Engineer: The surface in question is a largely hydrophobic stretch of strands and loops on a bacterial peptidase A2 domain-containing protein, and a nanobody covers it.

The target is MQFIEHDGLIFIPITLGYNSKSYQVTDCILDTGSAGTIIDVDLIGFNPKIPGILKRLHGIGGHQDVVAQQVDFIKIENCRLENILVEFGDLKNSYGIKGILGTNLLRFMNFYLNFNQREIEFFFNE

The starting nanobody is EVQLVESGGGLVQPGGSLRLSCVGSGRIFRLLVLGWYRQAPGQEPEFLARILILGETNYADSVKGRFTISRDLAKSTVYLQMDYLKPEDTAVYYCNAADVYGYENAWGQGTQVTVSS

A model of the two together, with the target as the first chain:
């Protein structure tokens, strides 16, 4: 697939399966330096009744709470991953981003980056 | 961790301009929200401006139209351009950098701005 590069950051689209619905998240940051995956809560129909873990993040202007929940799936290109824990919180207003894809997700795939073509390929490790 | 150093403060007449700089060291500024705050003696700290990870800016109403935040990621520097300065703008000015995860929340030591005749 094509990726977008902006200020040295790599952006890719994902499909997020959550609460029996599919959501397209077009501009997630690929971040091998992050252990976790976080998505802006306003991109989905957040359901607080789904079991989760409350976390407190400290940022500009104070702190906010995020909720970590297991999603139905994450799909990147042709790779579908289940049993992924995703944190939901305010990324858009506080940080100006839609999501960060961390190693809790990325560790289950191989991927090849071609910066000359701005292409990335994902596949399961064989 | 990031370390921040402010500069560019000083004495200026009312109606004048100053440009503050804040230089980071220890890591590059990517994936950080950068901001400016000020504190006058005996007062609570006041938010002034921030620049978000992808460059969107927010301003406090008290400085909107007079102050402009910008950054140079290659130089690990954030700026505050201050125009039409008033005696009420007299304070110590601080820059701040914070990440999404709350593991980084760095503050500079501050730079004094004094607006008087």
């Amino acid at each position: 697939m094509q990726f977008i590069e902006h200020d040295g950051l790599i952006f890719i689209p994902i499909t997020l399966g959550y609460n029996s619905k599919s959501y397209q998240v077009t501009d997630c940051i690929l971040d091998t330096g992050s252990a976790g995956t976080i998505i802006d809560v306003d991109l989905i129909g957040f359901n607080p009744k789904i079991p989760g873990i409350l976390k407190r993040l400290h940022g500009i202007g104070g702190h906010q709470d995020v909720v970590a929940q297991q999603v139905d799936f994450i799909k990147i290109e042709n790779c579908r991953l289940e049993n992924i824990l995703v944190e939901f919180g305010d990324l858009k207003n506080s940080y100006g981003i839609k999501g960060i894809l961390g190693t809790n997700l990325l560790r289950f795939m191989n991927f090849y980056l071609n910066f000359n073509q701005r292409e990335i390929e994902f596949f399961f490790n064989e | 961790e990031v370390q921040l150093v402010e500069s560019g403060g000083g004495l200026v007449q009312p109606g004048g301009s100053l440009r503050l700089s804040c230089v980071g060291s220890g890591r590059i500024f990517r994936l950080l929200v950068l901001g400016w705050y000020r504190q006058a003696p005996g007062q609570e700290p006041e938010f002034l401006a921030r620049i978000l990870i992808l460059g969107e800016t927010n301003y406090a109403d008290s400085v909107k139209g007079r102050f402009t935040i910008s950054r140079d990621l290659a130089k690990s520097t954030v700026y505050l351009q201050m125009d039409y300065l008033k005696p009420e703008d007299t304070a110590v000015y601080y820059c701040n950098a914070a990440d999404v995860y709350g593991y980084e929340n760095a503050w500079g030591q501050g730079t004094q701005v004094t607006v008087s005749s």

Numbering runs sequentially along each chain, not by an antibody scheme. How does the binder sit?

Analyst: All three CDRs meet the target's Y95, and the framework's R71 forms a salt bridge with target D7. Every structure and outcome here is a computed prediction, untested by experiment.

Engineer: What does I53->F in CDR2 do?

Analyst: Predicted affinity decreases sharply. The isoleucine rests on target Y95 and I97 and makes a backbone hydrogen bond with Y95. With phenylalanine, no reliable binding arrangement emerges, perhaps because the ring is too bulky.

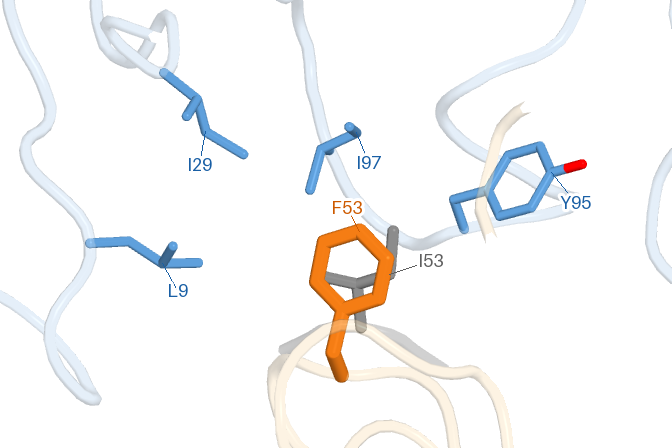
I53->F near target Y95 and I97, with the old side chain gray, the new one orange and target residues blue. Here and below, any dashes link polar atoms that lie close in one sampled model; some don't hold up in repeat predictions, and the text doesn't count them.

Engineer: And L52->A, next door?

Analyst: It brings a large decrease in predicted affinity. Leucine lies against the target's Y95 and G96, while the alanine version cannot be placed with confidence. A methyl group probably covers too little of that loop.

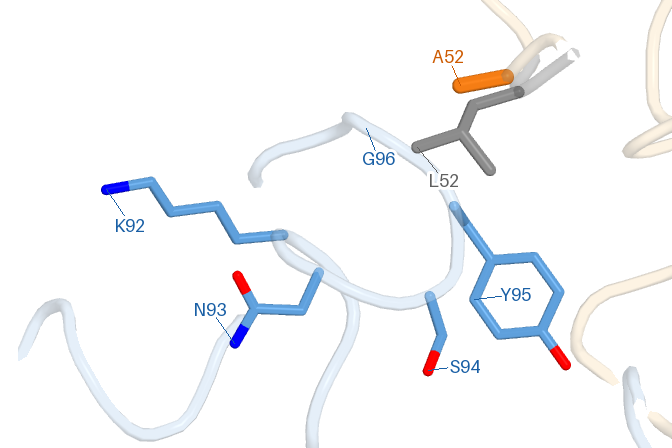
L52->A beside target S94, Y95 and G96.

Engineer: What about Y101->F in CDR3?

Analyst: Predicted affinity increases. The ring keeps target S34, I38 and I100 and adds G36, though binder A98 loses target G59. Shedding the hydroxyl may let it settle into this partly hydrophobic site without the cost of stripping water from a polar group. This becomes the parent sequence, the best so far and the base for further edits.

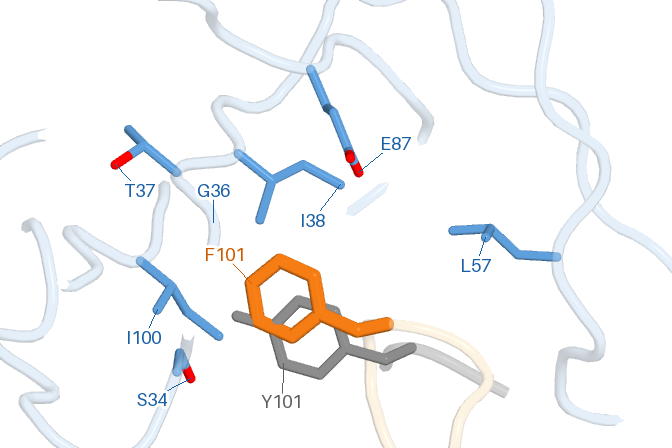
Y101->F among target S34, G36, I38 and I100.

Engineer: How does R50->S in CDR2 compare?

Analyst: Predicted affinity is essentially unchanged. Arginine leans on target I60, and serine makes no lasting contact, so that interaction seems to add little. The parent sequence keeps R50.

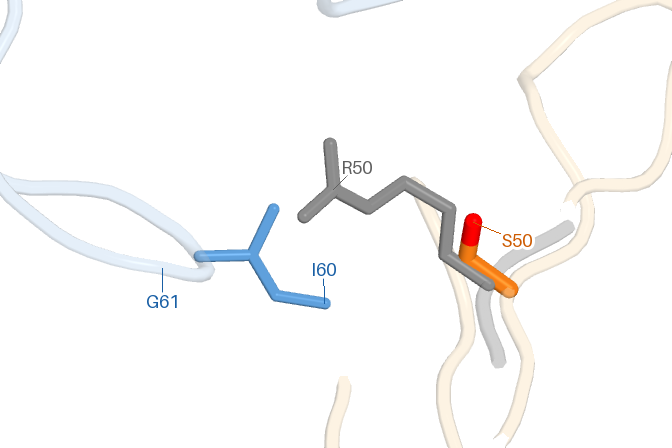
R50->S near target I60 and G61.

Engineer: What happens with V100->P in CDR3?

Analyst: There is an increase in predicted affinity, and the edit carries forward. Valine touches target I38, Y95 and I100, and proline only Y95 and I100, so contacts don't explain the gain. Proline restricts the backbone and may hold the loop in a suitable shape.

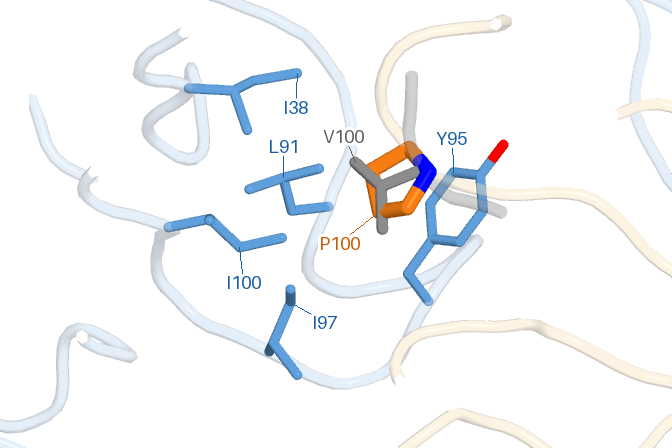
V100->P with target I38, Y95 and I100.

Engineer: And L54->I in CDR2?

Analyst: Predicted affinity decreases. Leucine sits against target F11 and I97. Isoleucine keeps F11 and gains packing and a backbone hydrogen bond with target H6, but leaves I97, while binder N96 loses target I60. Branching nearer the backbone may fit this hydrophobic spot less well.

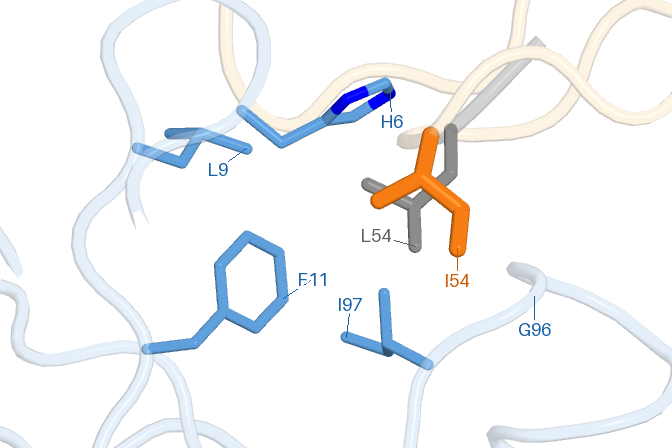
L54->I near target H6, F11 and I97.

Engineer: What does L52->D give?

Analyst: A steep decrease in predicted affinity. Leucine's packing against target Y95 and G96 gives way to a complex with no dependable arrangement. A short, charged side chain is probably costly where a hydrocarbon covers the loop.

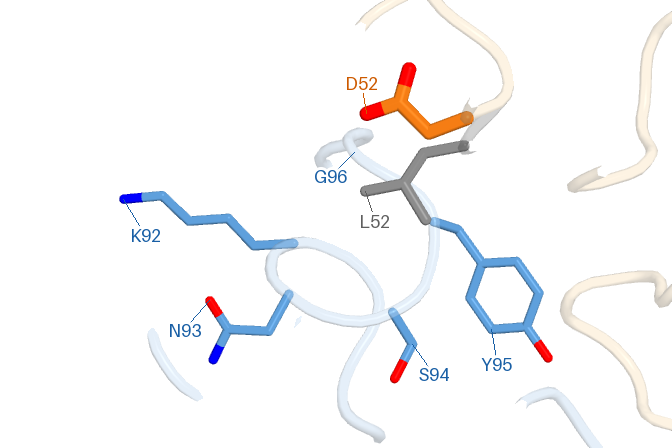
L52->D beside target S94, Y95 and G96.

Engineer: How about I53->Y?

Analyst: Predicted affinity decreases by a wide margin. Tyrosine keeps the backbone bond and the packing on target Y95 and I97, and adds target I29. Around it, binder L31 loses target I29 and D31, and binder L54 loses target I97. New contacts appear elsewhere, including binder R30 with target L9, but the ring seems to crowd its neighbours. That would fit the phenylalanine result too.

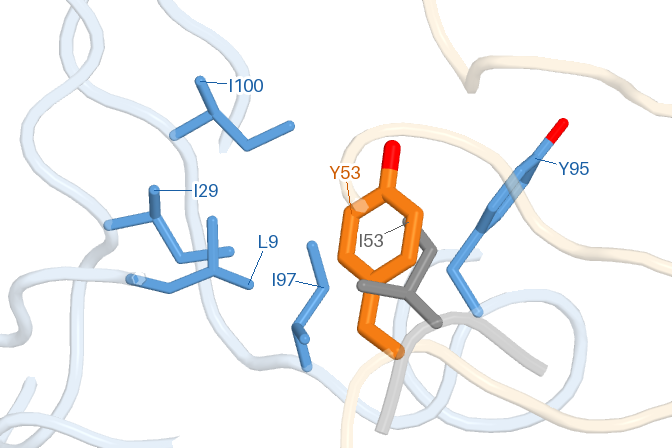
I53->Y among target I29, Y95 and I97.

Engineer: What if F101->Y restores the hydroxyl, with binder P100 in place?

Analyst: The decrease in predicted affinity is large. Tyrosine hydrogen-bonds to target S34 and the backbone of G36, but gives up phenylalanine's contact with T37, and binder L31 loses target I29. The new bonds apparently don't repay the lost packing and displaced water.

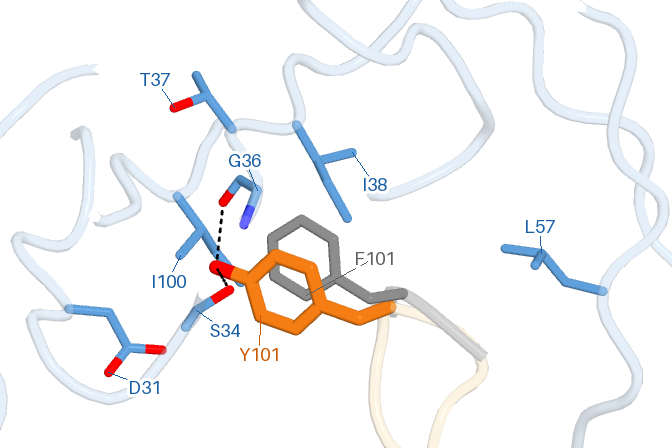
F101->Y with target S34, G36, T37 and I38.

Engineer: And L54->N?

Analyst: That decreases predicted affinity. Asparagine leaves target F11 and I97 to touch G96 and hydrogen-bond to its backbone. Binder R30 gains contacts with target D7 and L9, yet these evidently don't make up for the missing hydrophobic side chain.

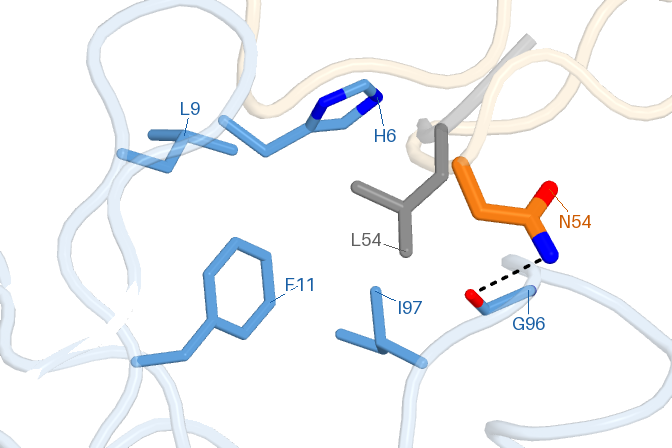
L54->N near target F11, G96 and I97.

Engineer: What comes of I28->S/L32->H/A98->E/E104->D, spanning CDR1 and CDR3?

Analyst: Together they increase predicted affinity, and all four enter the parent sequence. Binder positions 28, 32 and 104 have no consistent target contact before or after. Alanine 98 grazes target Y95, and glutamate brushes G59 and I60 as well. Binder R30 gains a hydrogen bond to the backbone of target D7, and binder P100 reaches target L91, while binder N96 loses target I60. The effect may be indirect, through loop shape, and no single edit can be credited.

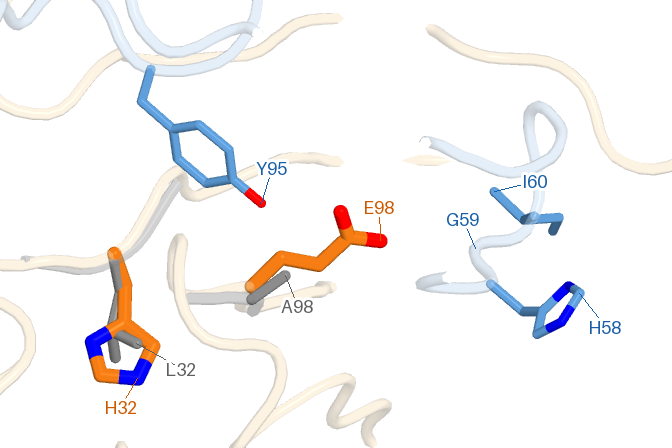
L32->H/A98->E with target H58, G59, I60 and Y95.

Engineer: How does F101->W fare?

Analyst: Predicted affinity decreases. Tryptophan retains the packing on target S34, G36, T37, I38 and I100 and hydrogen-bonds to S34. However, the bond from the binder's backbone to target K55 goes, and binder L31 loses target D31 and I100. The larger ring may nudge the loops out of place.

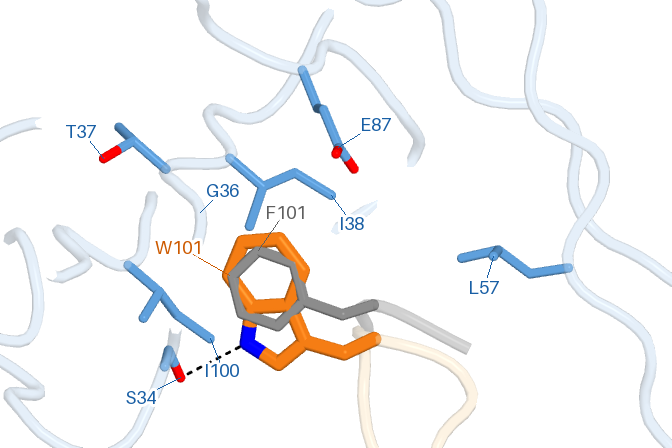
F101->W among target S34, G36, T37, I38 and I100.

Engineer: What does L54->I do in this parent sequence?

Analyst: It again decreases predicted affinity. Isoleucine holds target F11 but trades I97 for G96, and binder L31 loses target I100. Every replacement tried here loses I97, which suggests that leucine's value lies in reaching both F11 and I97.

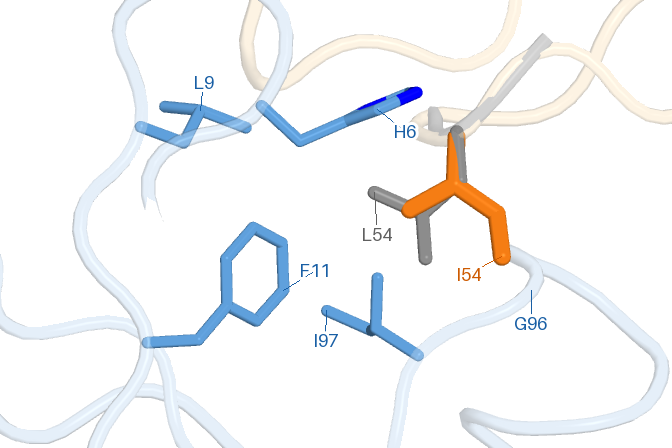
L54->I near target F11, G96 and I97.

Engineer: And L52->I/P100->D/G102->K/Y103->F, across CDR2 and CDR3?

Analyst: Predicted affinity decreases greatly, and no trustworthy complex forms. In the parent sequence, binder L52 covers target Y95 and G96, and binder P100 meets target L91, Y95 and I100. Binder G102 only skims target L57, as binder Y103 does target A35 and G36. Aspartate in proline's hydrophobic setting is a plausible cause, as is reshaping position 52, but the trial cannot separate the edits.

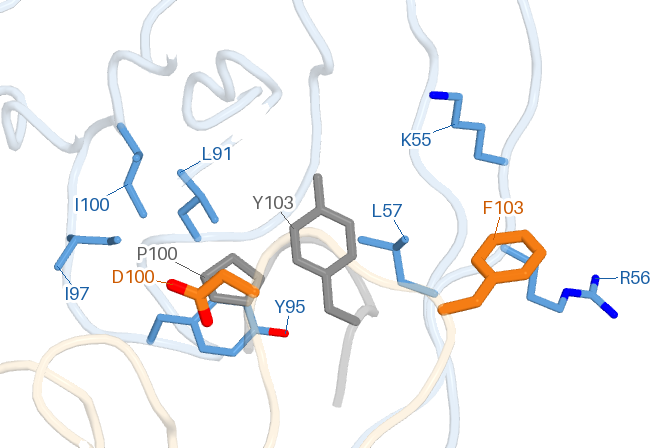
P100->D/Y103->F with target L57, L91, Y95 and I100.

Engineer: What about L52->Y?

Analyst: Here too, predicted affinity decreases. Tyrosine stays on target Y95 but swaps G96 for S94, and binder R50 loses its hydrogen bond to the backbone of target N93. The ring seems to cover the loop better than alanine or aspartate, yet less snugly than leucine.

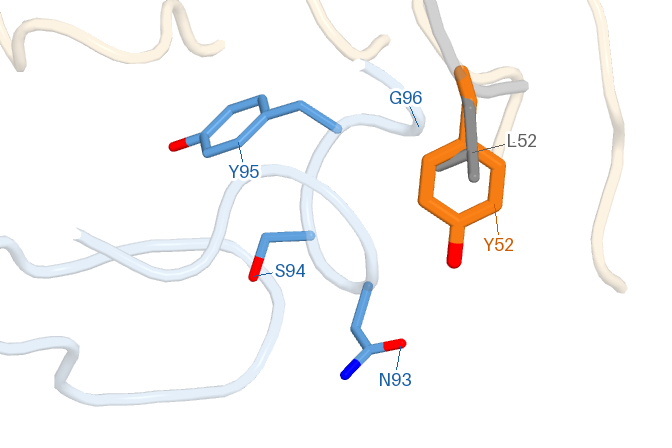
L52->Y beside target N93, S94, Y95 and G96.

Engineer: How does F101->Y behave in the current parent sequence?

Analyst: The result is a decrease in predicted affinity. Tyrosine hydrogen-bonds to the backbone of target G36 but loses T37 and the bond to K55. Binder L31 also parts from target D31 and I100, and binder P100 from target L91. The hydroxyl appears to disturb packing beyond its own site.

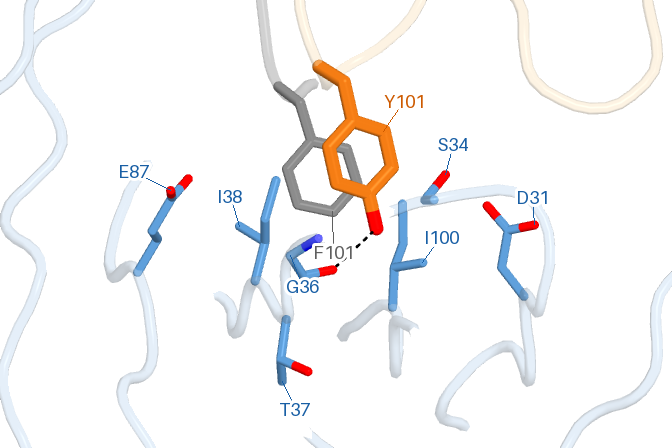
F101->Y with target S34, G36, T37, I38 and I100.

Engineer: Which design comes out best overall?

Analyst: The one carrying I28->S/L32->H/A98->E/V100->P/Y101->F/E104->D. It shows a large increase in predicted affinity over the start, with a confidently modelled interface.

Its sequence is EVQLVESGGGLVQPGGSLRLSCVGSGRSFRLHVLGWYRQAPGQEPEFLARILILGETNYADSVKGRFTISRDLAKSTVYLQMDYLKPEDTAVYYCNAEDPFGYDNAWGQGTQVTVSS

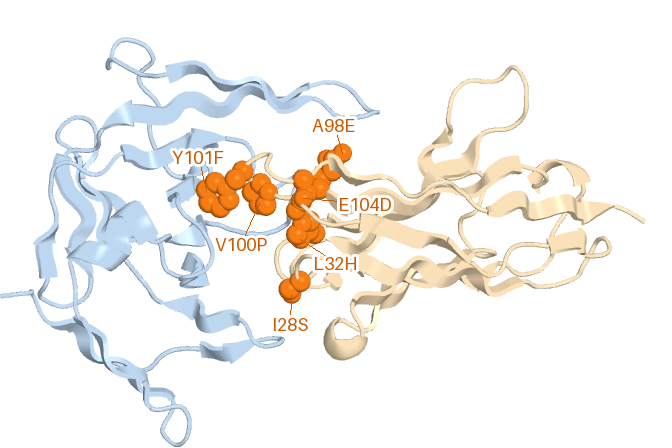
The whole final complex, with the target pale blue, the binder pale orange and side chains that differ from the start as orange spheres.

Engineer: So what does this target want from a binder?

Analyst: The predictions favor closely fitted hydrophobic side chains around the target's Y95. In CDR2, that means leucine at 52 over target Y95 and G96, isoleucine at 53 against Y95 and I97, and leucine at 54 spanning F11 and I97. In CDR3, they favor proline at 100 against target L91, Y95 and I100, and phenylalanine at 101 along S34, G36, T37, I38 and I100.

Binder I53 and D99 also hydrogen-bond to target Y95 through their backbones. Binder L31 on target L9 and I29, the salt bridge from binder R71 to target D7, and framework packing on target I60 add to the modelled interface, though no trial edits those residues. Binder position 50 tolerates serine.

The predictions argue against small, charged or aromatic residues at binder position 52, aromatic rings at 53, isoleucine or asparagine at 54, and a hydroxyl or larger ring at 101. At 54 and 101, they consistently favor keeping the packing over gaining a hydrogen bond.